Engineer: A lysine in a loop near the start of the bacterial protein Cro meets both chains of this antibody Fv.

The Cro target sequence is: MLFFMKTETVLLSDLVAQEGQIKAADKIGCHQTAISAAIKKGREIYLEVRNGSVVSGFEVKPALNLPFHKNKKA

The starting Fv is: VH: EVQLVESGGGLVQPGGSLRLSCAASGFTVSRWVMNWVRQAPGKGLEWVGQIRSIYRGGTTHYAESVKGRFTISRDDSKNSLYLQMNSLKTEDTAVYYCARTDPFDHSFKYWGQGTTVTVSS VL: DIVMTQTPLSLSVTPGQPASISCKSSQSLLYSNGVSDLNWVLQKPGQSPQRLIYEVSNRDSGVPDRFSGSGSGTDFTLKISRVEAEDVGVYYCMQNFDFFTFGQGTKLEIK

The two are predicted to dock like this:
């Protein structure tokens, strides 16, 4: 029960929208310029949060630089 | 800017049903843990239940006082959270708030303005 | 359920004077990361609740530094160093160790 409440997945762009780039970078443990670059490129990065700390992350991207189907919302 | 606006409150008889809505703007509701909290007239705050983000399967949890009678859901196309209230009791009379949980500290940073439910004969 | 007990339930304070509110939990809120899952919420007259302090002592954005929280485990305190007229309302402690439970609230008034 407790571990379900304390384990979360957060989209990087959502964290930046909530906290701003500086606080997001502090929570992740990276430089703000890395966050800015990732947001500017539209990278789809997910953060794994446990016990209030970022413990890992993963990124969704096209394989082999192949194009992928787009929603028209470019 | 994050905003939460509740609606759908009203007067209902005991045993009746009512559906509350919480319209969200400034964020995508399915990506966050969302809660309902209520406050009976002249009383304190009481957590009612939550729905977790889509990343955690959208599972729901309820306070014992409402379990089996209330159901939380969301509609991504309308970016809205819902509270379906069935088998209403006079004790369910309250202002109902929606609130968003923070994924790091797990408190409620954002609250709506509330909608009033009155359960009376 | 974790029971949260606040004292006093009502507090009348002369402007400029300090105020202190106690909150006790029926079990420890100390989490494995050393943080206690205790928060303070303020509801001003006619308004929705608003977050005041999270994780015992962290002030939310825009909260004046005259508000301070302290404590650990089961015993927690909210202090206002110099009460102002805008501080009137009901103060709730809330645990988020095991879902959510609120204290009964403490009504702060100016005399």

What surrounds that lysine?

Analyst: Cro Lys6 forms a salt bridge with VL Asp37, hydrogen-bonds to the VL Asn96 backbone, and lies against VH His106 and VL Tyr31. Every structure and binding effect here is computed, not measured. Numbering is sequential along each chain, and residues without a VH or VL label belong to Cro.

Engineer: What does VL N33S do in CDR-L1?

Analyst: Predicted affinity decreases. VL Asn33 hydrogen-bonds to the Asn51 backbone. Serine may be too short to reach, but the variant cannot be placed reliably enough to tell.

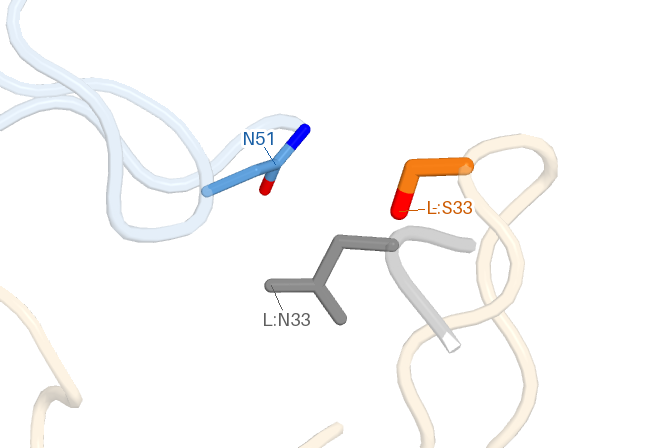
VL N33S near Cro Asn51, with the old side chain gray, the new one orange and the target blue. In every panel, a dashed line is a polar contact in that particular model; the text goes by what most predictions agree on, which may be fewer bonds.

Engineer: And VH R100I, in CDR-H3?

Analyst: It is predicted to bind worse than the start. VH Arg100 hydrogen-bonds to Gln18 on a Cro helix, which isoleucine's hydrocarbon side chain cannot do. That is a plausible cause, though the new pose is uncertain.

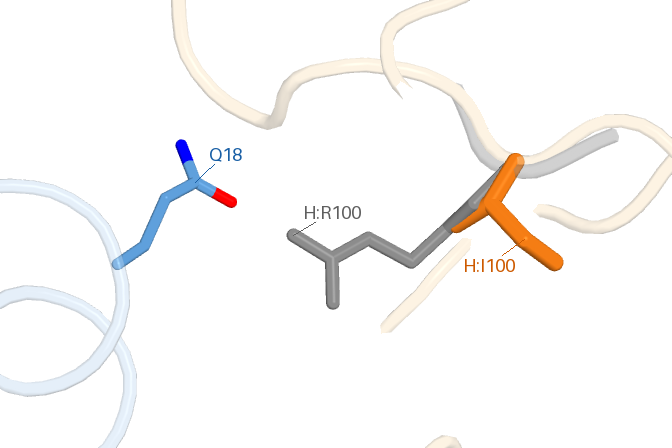
VH R100I near Cro Gln18, with the variant laid onto the earlier design's pose.

Engineer: What about VH R100Y?

Analyst: This also scores below the start, without a dependable pose. Tyrosine can hydrogen-bond, so the two replacements together suggest that arginine's flexible reach or charge matters near Gln18.

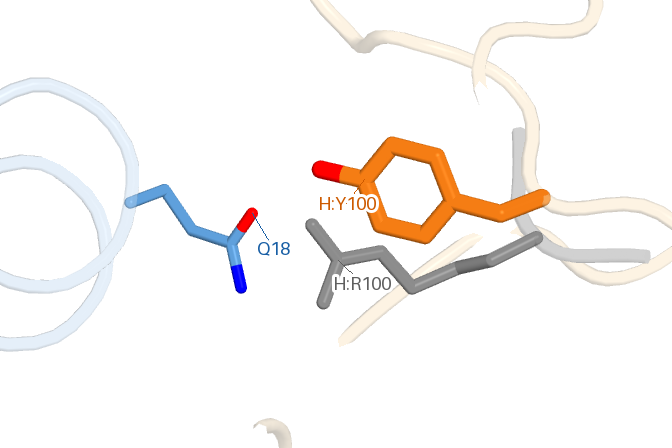
VH R100Y beside Cro Gln18.

Engineer: How does VH Y55P in CDR-H2 fare with VH H106Y in CDR-H3?

Analyst: Predicted binding is reduced. Originally VH Tyr55 rests on Thr9 and Tyr46, and VH His106 on Lys6. Proline removes an aromatic ring and constrains the backbone, but the new contacts are unresolved and neither mutation can be blamed alone.

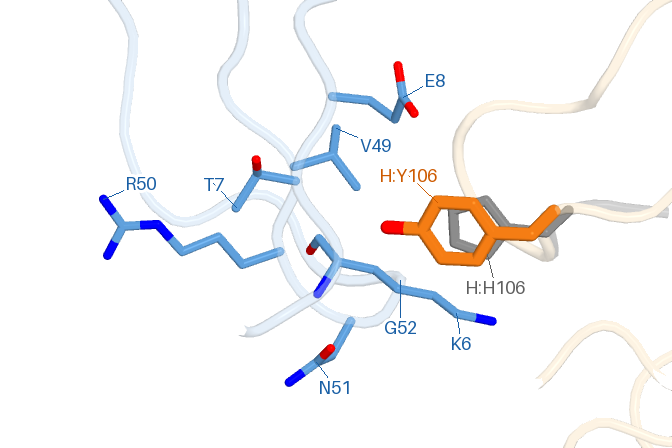
VH H106Y with Cro Lys6 to Glu8 and Val49 to Gly52.

Engineer: Suppose VH Y55I comes with VL F97W, in CDR-L3?

Analyst: Predicted affinity decreases sharply. Isoleucine replaces the flat ring against Thr9 and Tyr46, while tryptophan enlarges a side chain that touches Leu2 in the start. Either could spoil the fit, and no trustworthy pose distinguishes them.

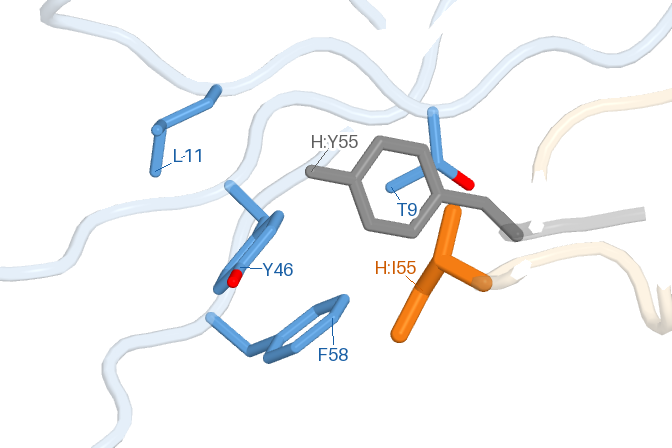
VH Y55I with Cro Thr9, Leu11, Tyr46 and Phe58.

Engineer: What happens with VH H106W alone?

Analyst: It is predicted to strengthen binding and becomes the running best. Where histidine touches only Lys6, tryptophan spans Lys6 and Glu8. Glu8 also gains packing from VH Val33 and hydrogen bonds from the backbone and side chain of VH Ser53. In exchange, VH Pro103 leaves Glu8, VL Tyr31 leaves Lys6, and VL Phe99 leaves Met5. The larger ring seems to reseat this stretch of Cro against VH.

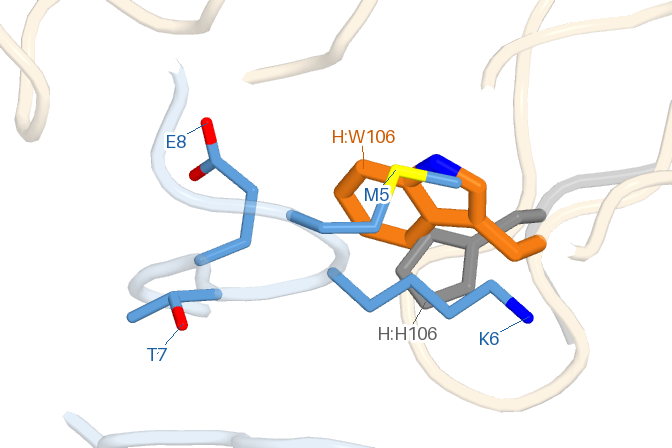
VH H106W with Cro Met5, Lys6, Thr7 and Glu8.

Engineer: From there, what does VH W106F do?

Analyst: That variant scores far below the running best. Phenylalanine still touches Lys6 and Glu8, and the earlier VH Pro103 and VL Tyr31 contacts return, but VH Val33 and VH Ser53 lose Glu8. Tryptophan's advantage may therefore lie in the surrounding arrangement it supports.

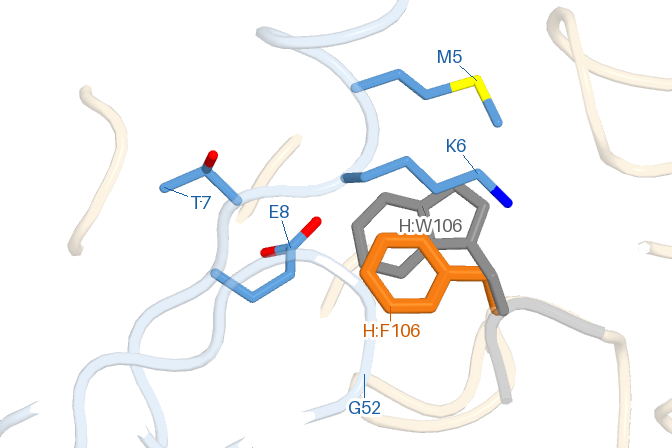
VH W106F with Cro Met5 to Glu8 and Gly52.

Engineer: How about VH Y55F together with VL Y31D, in CDR-L1?

Analyst: Predicted binding is improved, and both are carried forward. VH Phe55 keeps the packing against Thr9 and Tyr46, so the hydroxyl looks dispensable. VL Asp31 gives up tyrosine's hydrogen bond and packing with Asn51 and finds no lasting partner. Elsewhere, VH Arg31 reaches Leu11, VH Arg52 hydrogen-bonds to the Met5 backbone, and VL Phe99 regains Met5. The credit cannot be divided between the mutations.

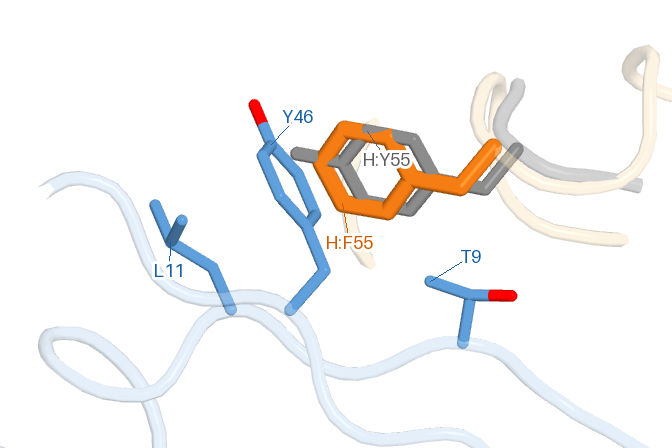
VH Y55F with Cro Thr9, Leu11 and Tyr46.

Engineer: What comes of VH R31H, in CDR-H1?

Analyst: Predicted affinity increases, making this the running best. Arginine's salt bridge to Asp14 and contact with Leu11 give way to a histidine that both hydrogen-bonds to Asp14 and rests against it. The VH Gly26 backbone gains a hydrogen bond to Gln18, and VH Arg56 meets Thr9. A compact partner for Asp14 may let the loop settle better against the helix.

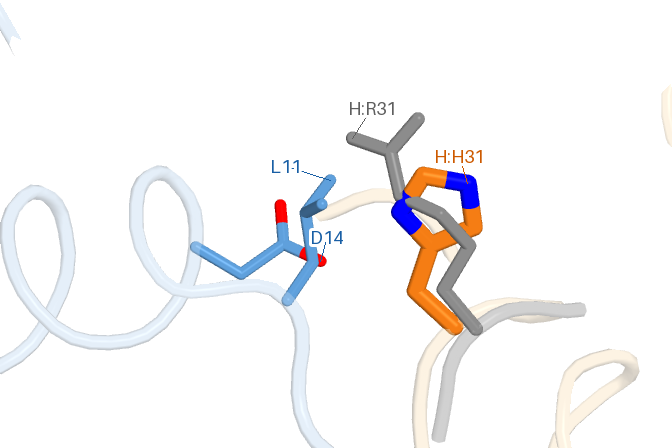
VH R31H beside Cro Leu11 and Asp14.

Engineer: And VH R52N in CDR-H2, with VL N96D in CDR-L3?

Analyst: The pair is predicted to weaken binding greatly. VH Arg52 hydrogen-bonds to the Thr7 backbone, whereas the shorter asparagine only grazes Glu8. VL Asp96 keeps its backbone bond to Lys6 and adds a salt bridge. However, Glu8 loses the VH Val33 packing and VH Ser53 backbone bond, and Gln18 loses VH Gly26. The added charge pair apparently cannot compensate, though neither mutation is isolated.

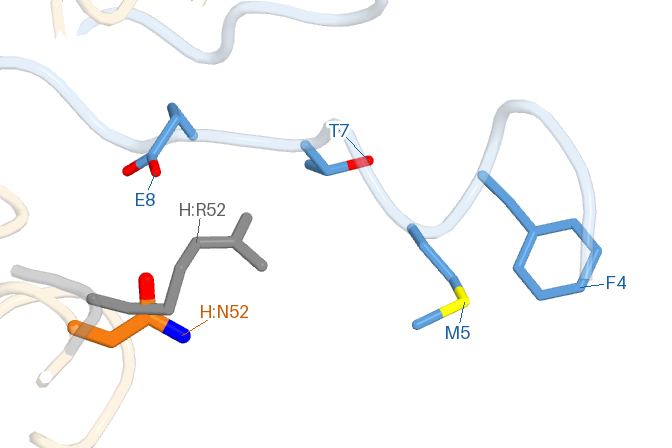
VH R52N with Cro Phe4, Met5, Thr7 and Glu8.

Engineer: Where does VH W106Y with VL N33Q land?

Analyst: It scores below the running best. Tyrosine retains contact with Lys6 and Glu8, reaches Asn51, and hydrogen-bonds to the backbones of Lys6 and Asn51. VL Gln33 leans on Asn51 without asparagine's hydrogen bond, and VL Phe97 picks up Phe4. Yet VH Val33 and VH Ser53 release Glu8, as they do with phenylalanine. That loss may outweigh the new bonds, although the VL mutation could contribute.

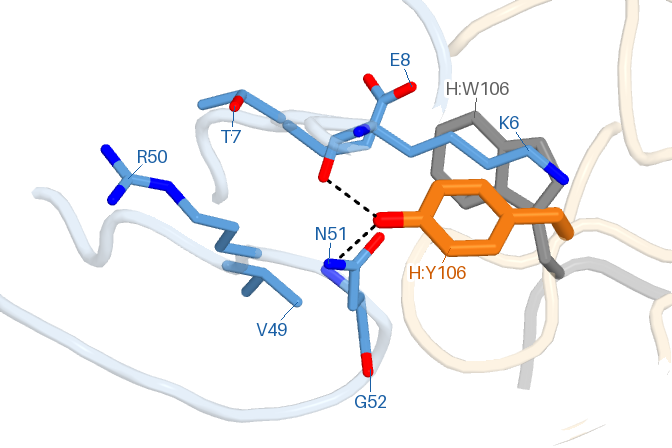
VH W106Y with Cro Lys6 to Glu8 and Val49 to Gly52.

Engineer: What about VH W106E?

Analyst: It is predicted to bind much worse. Glutamate could in principle pair with Lys6, but it removes the broad ring and brings negative charge toward Glu8. With no reliable pose, that explanation remains an inference.

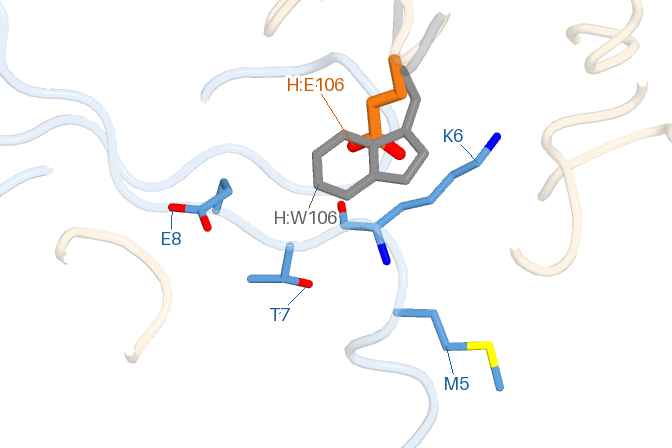
VH W106E near Cro Met5 to Glu8, with the variant laid onto the earlier design's pose.

Engineer: How do VH S53G in CDR-H2 and VH Y110D in CDR-H3 do together?

Analyst: Predicted binding is reduced. Glycine preserves the backbone bond to Glu8 but lacks serine's hydroxyl bond. VH Tyr110 only brushes Gln18, and aspartate there makes no stable contact. VH Phe104 gains a backbone bond with Gly52, VL Asn96 packs against Lys6 and VL Phe100 against Phe4, while VL Ser32 loses its bond to Asn51. The missing serine hydroxyl is one possible cause, but either mutation could matter.

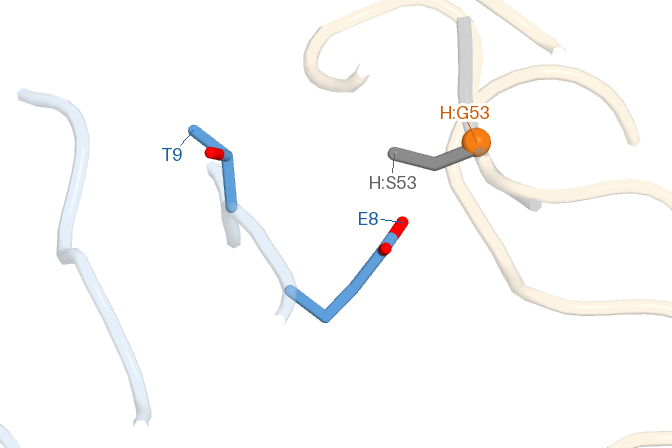
VH S53G beside Cro Glu8 and Thr9.

Engineer: What is the effect of VH F104M, in CDR-H3?

Analyst: Predicted affinity decreases steeply. VH Phe104 nestles among Leu15, Lys27, Val49 and Val54. Methionine keeps the others but misses Val54, and the VH Gly26 bond to Gln18 disappears. This largely hydrophobic pocket probably suits a rigid ring better than a slender, flexible chain.

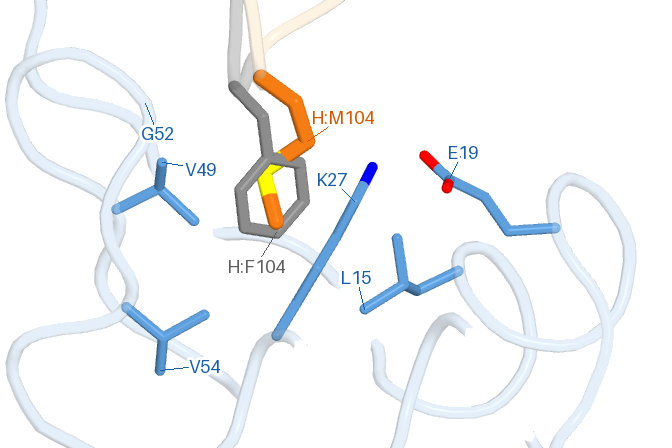
VH F104M with Cro Leu15, Glu19, Lys27, Val49, Gly52 and Val54.

Engineer: And VL F97L?

Analyst: Predicted binding is essentially unchanged, so the running best keeps phenylalanine. That ring only skims Lys6, and leucine lightly touches Phe4 and Lys6, consistent with a peripheral position.

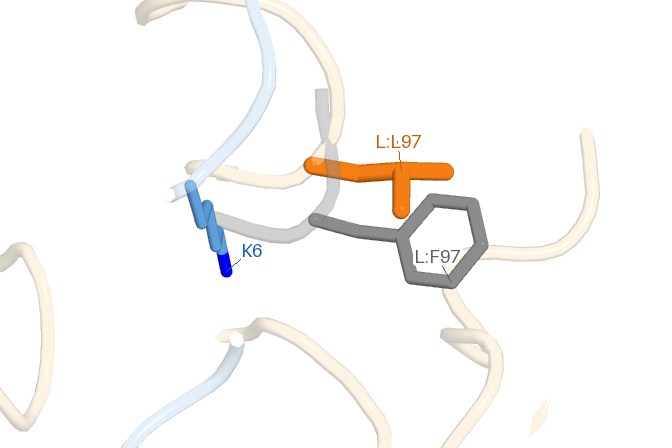
VL F97L beside Cro Lys6.

Engineer: Which design is best overall?

Analyst: The one carrying VH R31H, VH Y55F, VH H106W and VL Y31D. It is predicted to bind far better than the start, and its interface is modelled with confidence.

Its sequence is: VH: EVQLVESGGGLVQPGGSLRLSCAASGFTVSHWVMNWVRQAPGKGLEWVGQIRSIFRGGTTHYAESVKGRFTISRDDSKNSLYLQMNSLKTEDTAVYYCARTDPFDWSFKYWGQGTTVTVSS VL: DIVMTQTPLSLSVTPGQPASISCKSSQSLLDSNGVSDLNWVLQKPGQSPQRLIYEVSNRDSGVPDRFSGSGSGTDFTLKISRVEAEDVGVYYCMQNFDFFTFGQGTKLEIK

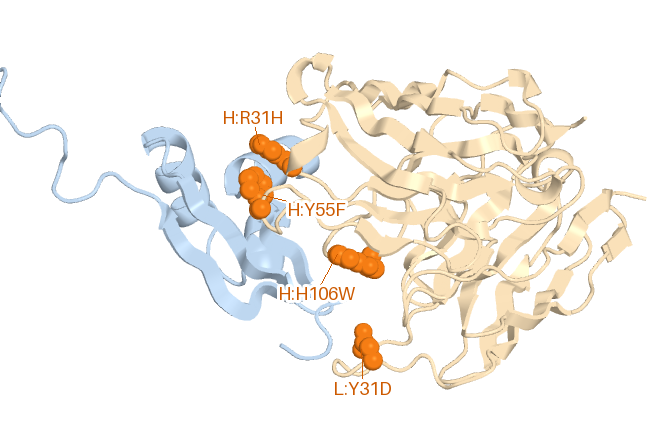
The whole final complex, with Cro pale blue, the Fv pale orange and side chains that differ from the start as orange spheres.

Engineer: So what does Cro want from a binder?

Analyst: The predictions favor aromatic rings matched to their sites: VH Trp106 across Lys6 and Glu8, and VH Phe104 in the pocket by Leu15 and Val54. VH Phe55 against Thr9 and Tyr46 fits that pattern, though its evidence comes only from paired mutations.

Around these, they favor polar groups of suitable length: VH His31 for Asp14, VH Arg100 for Gln18, and VL Asn33 for the Asn51 backbone. Less directly, they support keeping VH Arg52 for the Thr7 backbone and VH Ser53 for Glu8. The salt bridges from VL Asp37 to Lys6 and VH Arg56 to Glu48 persist, but no variant tests them.

They disfavor a smaller ring or an acid in place of VH Trp106, methionine in place of VH Phe104, and new polar contacts gained at the expense of those around Glu8.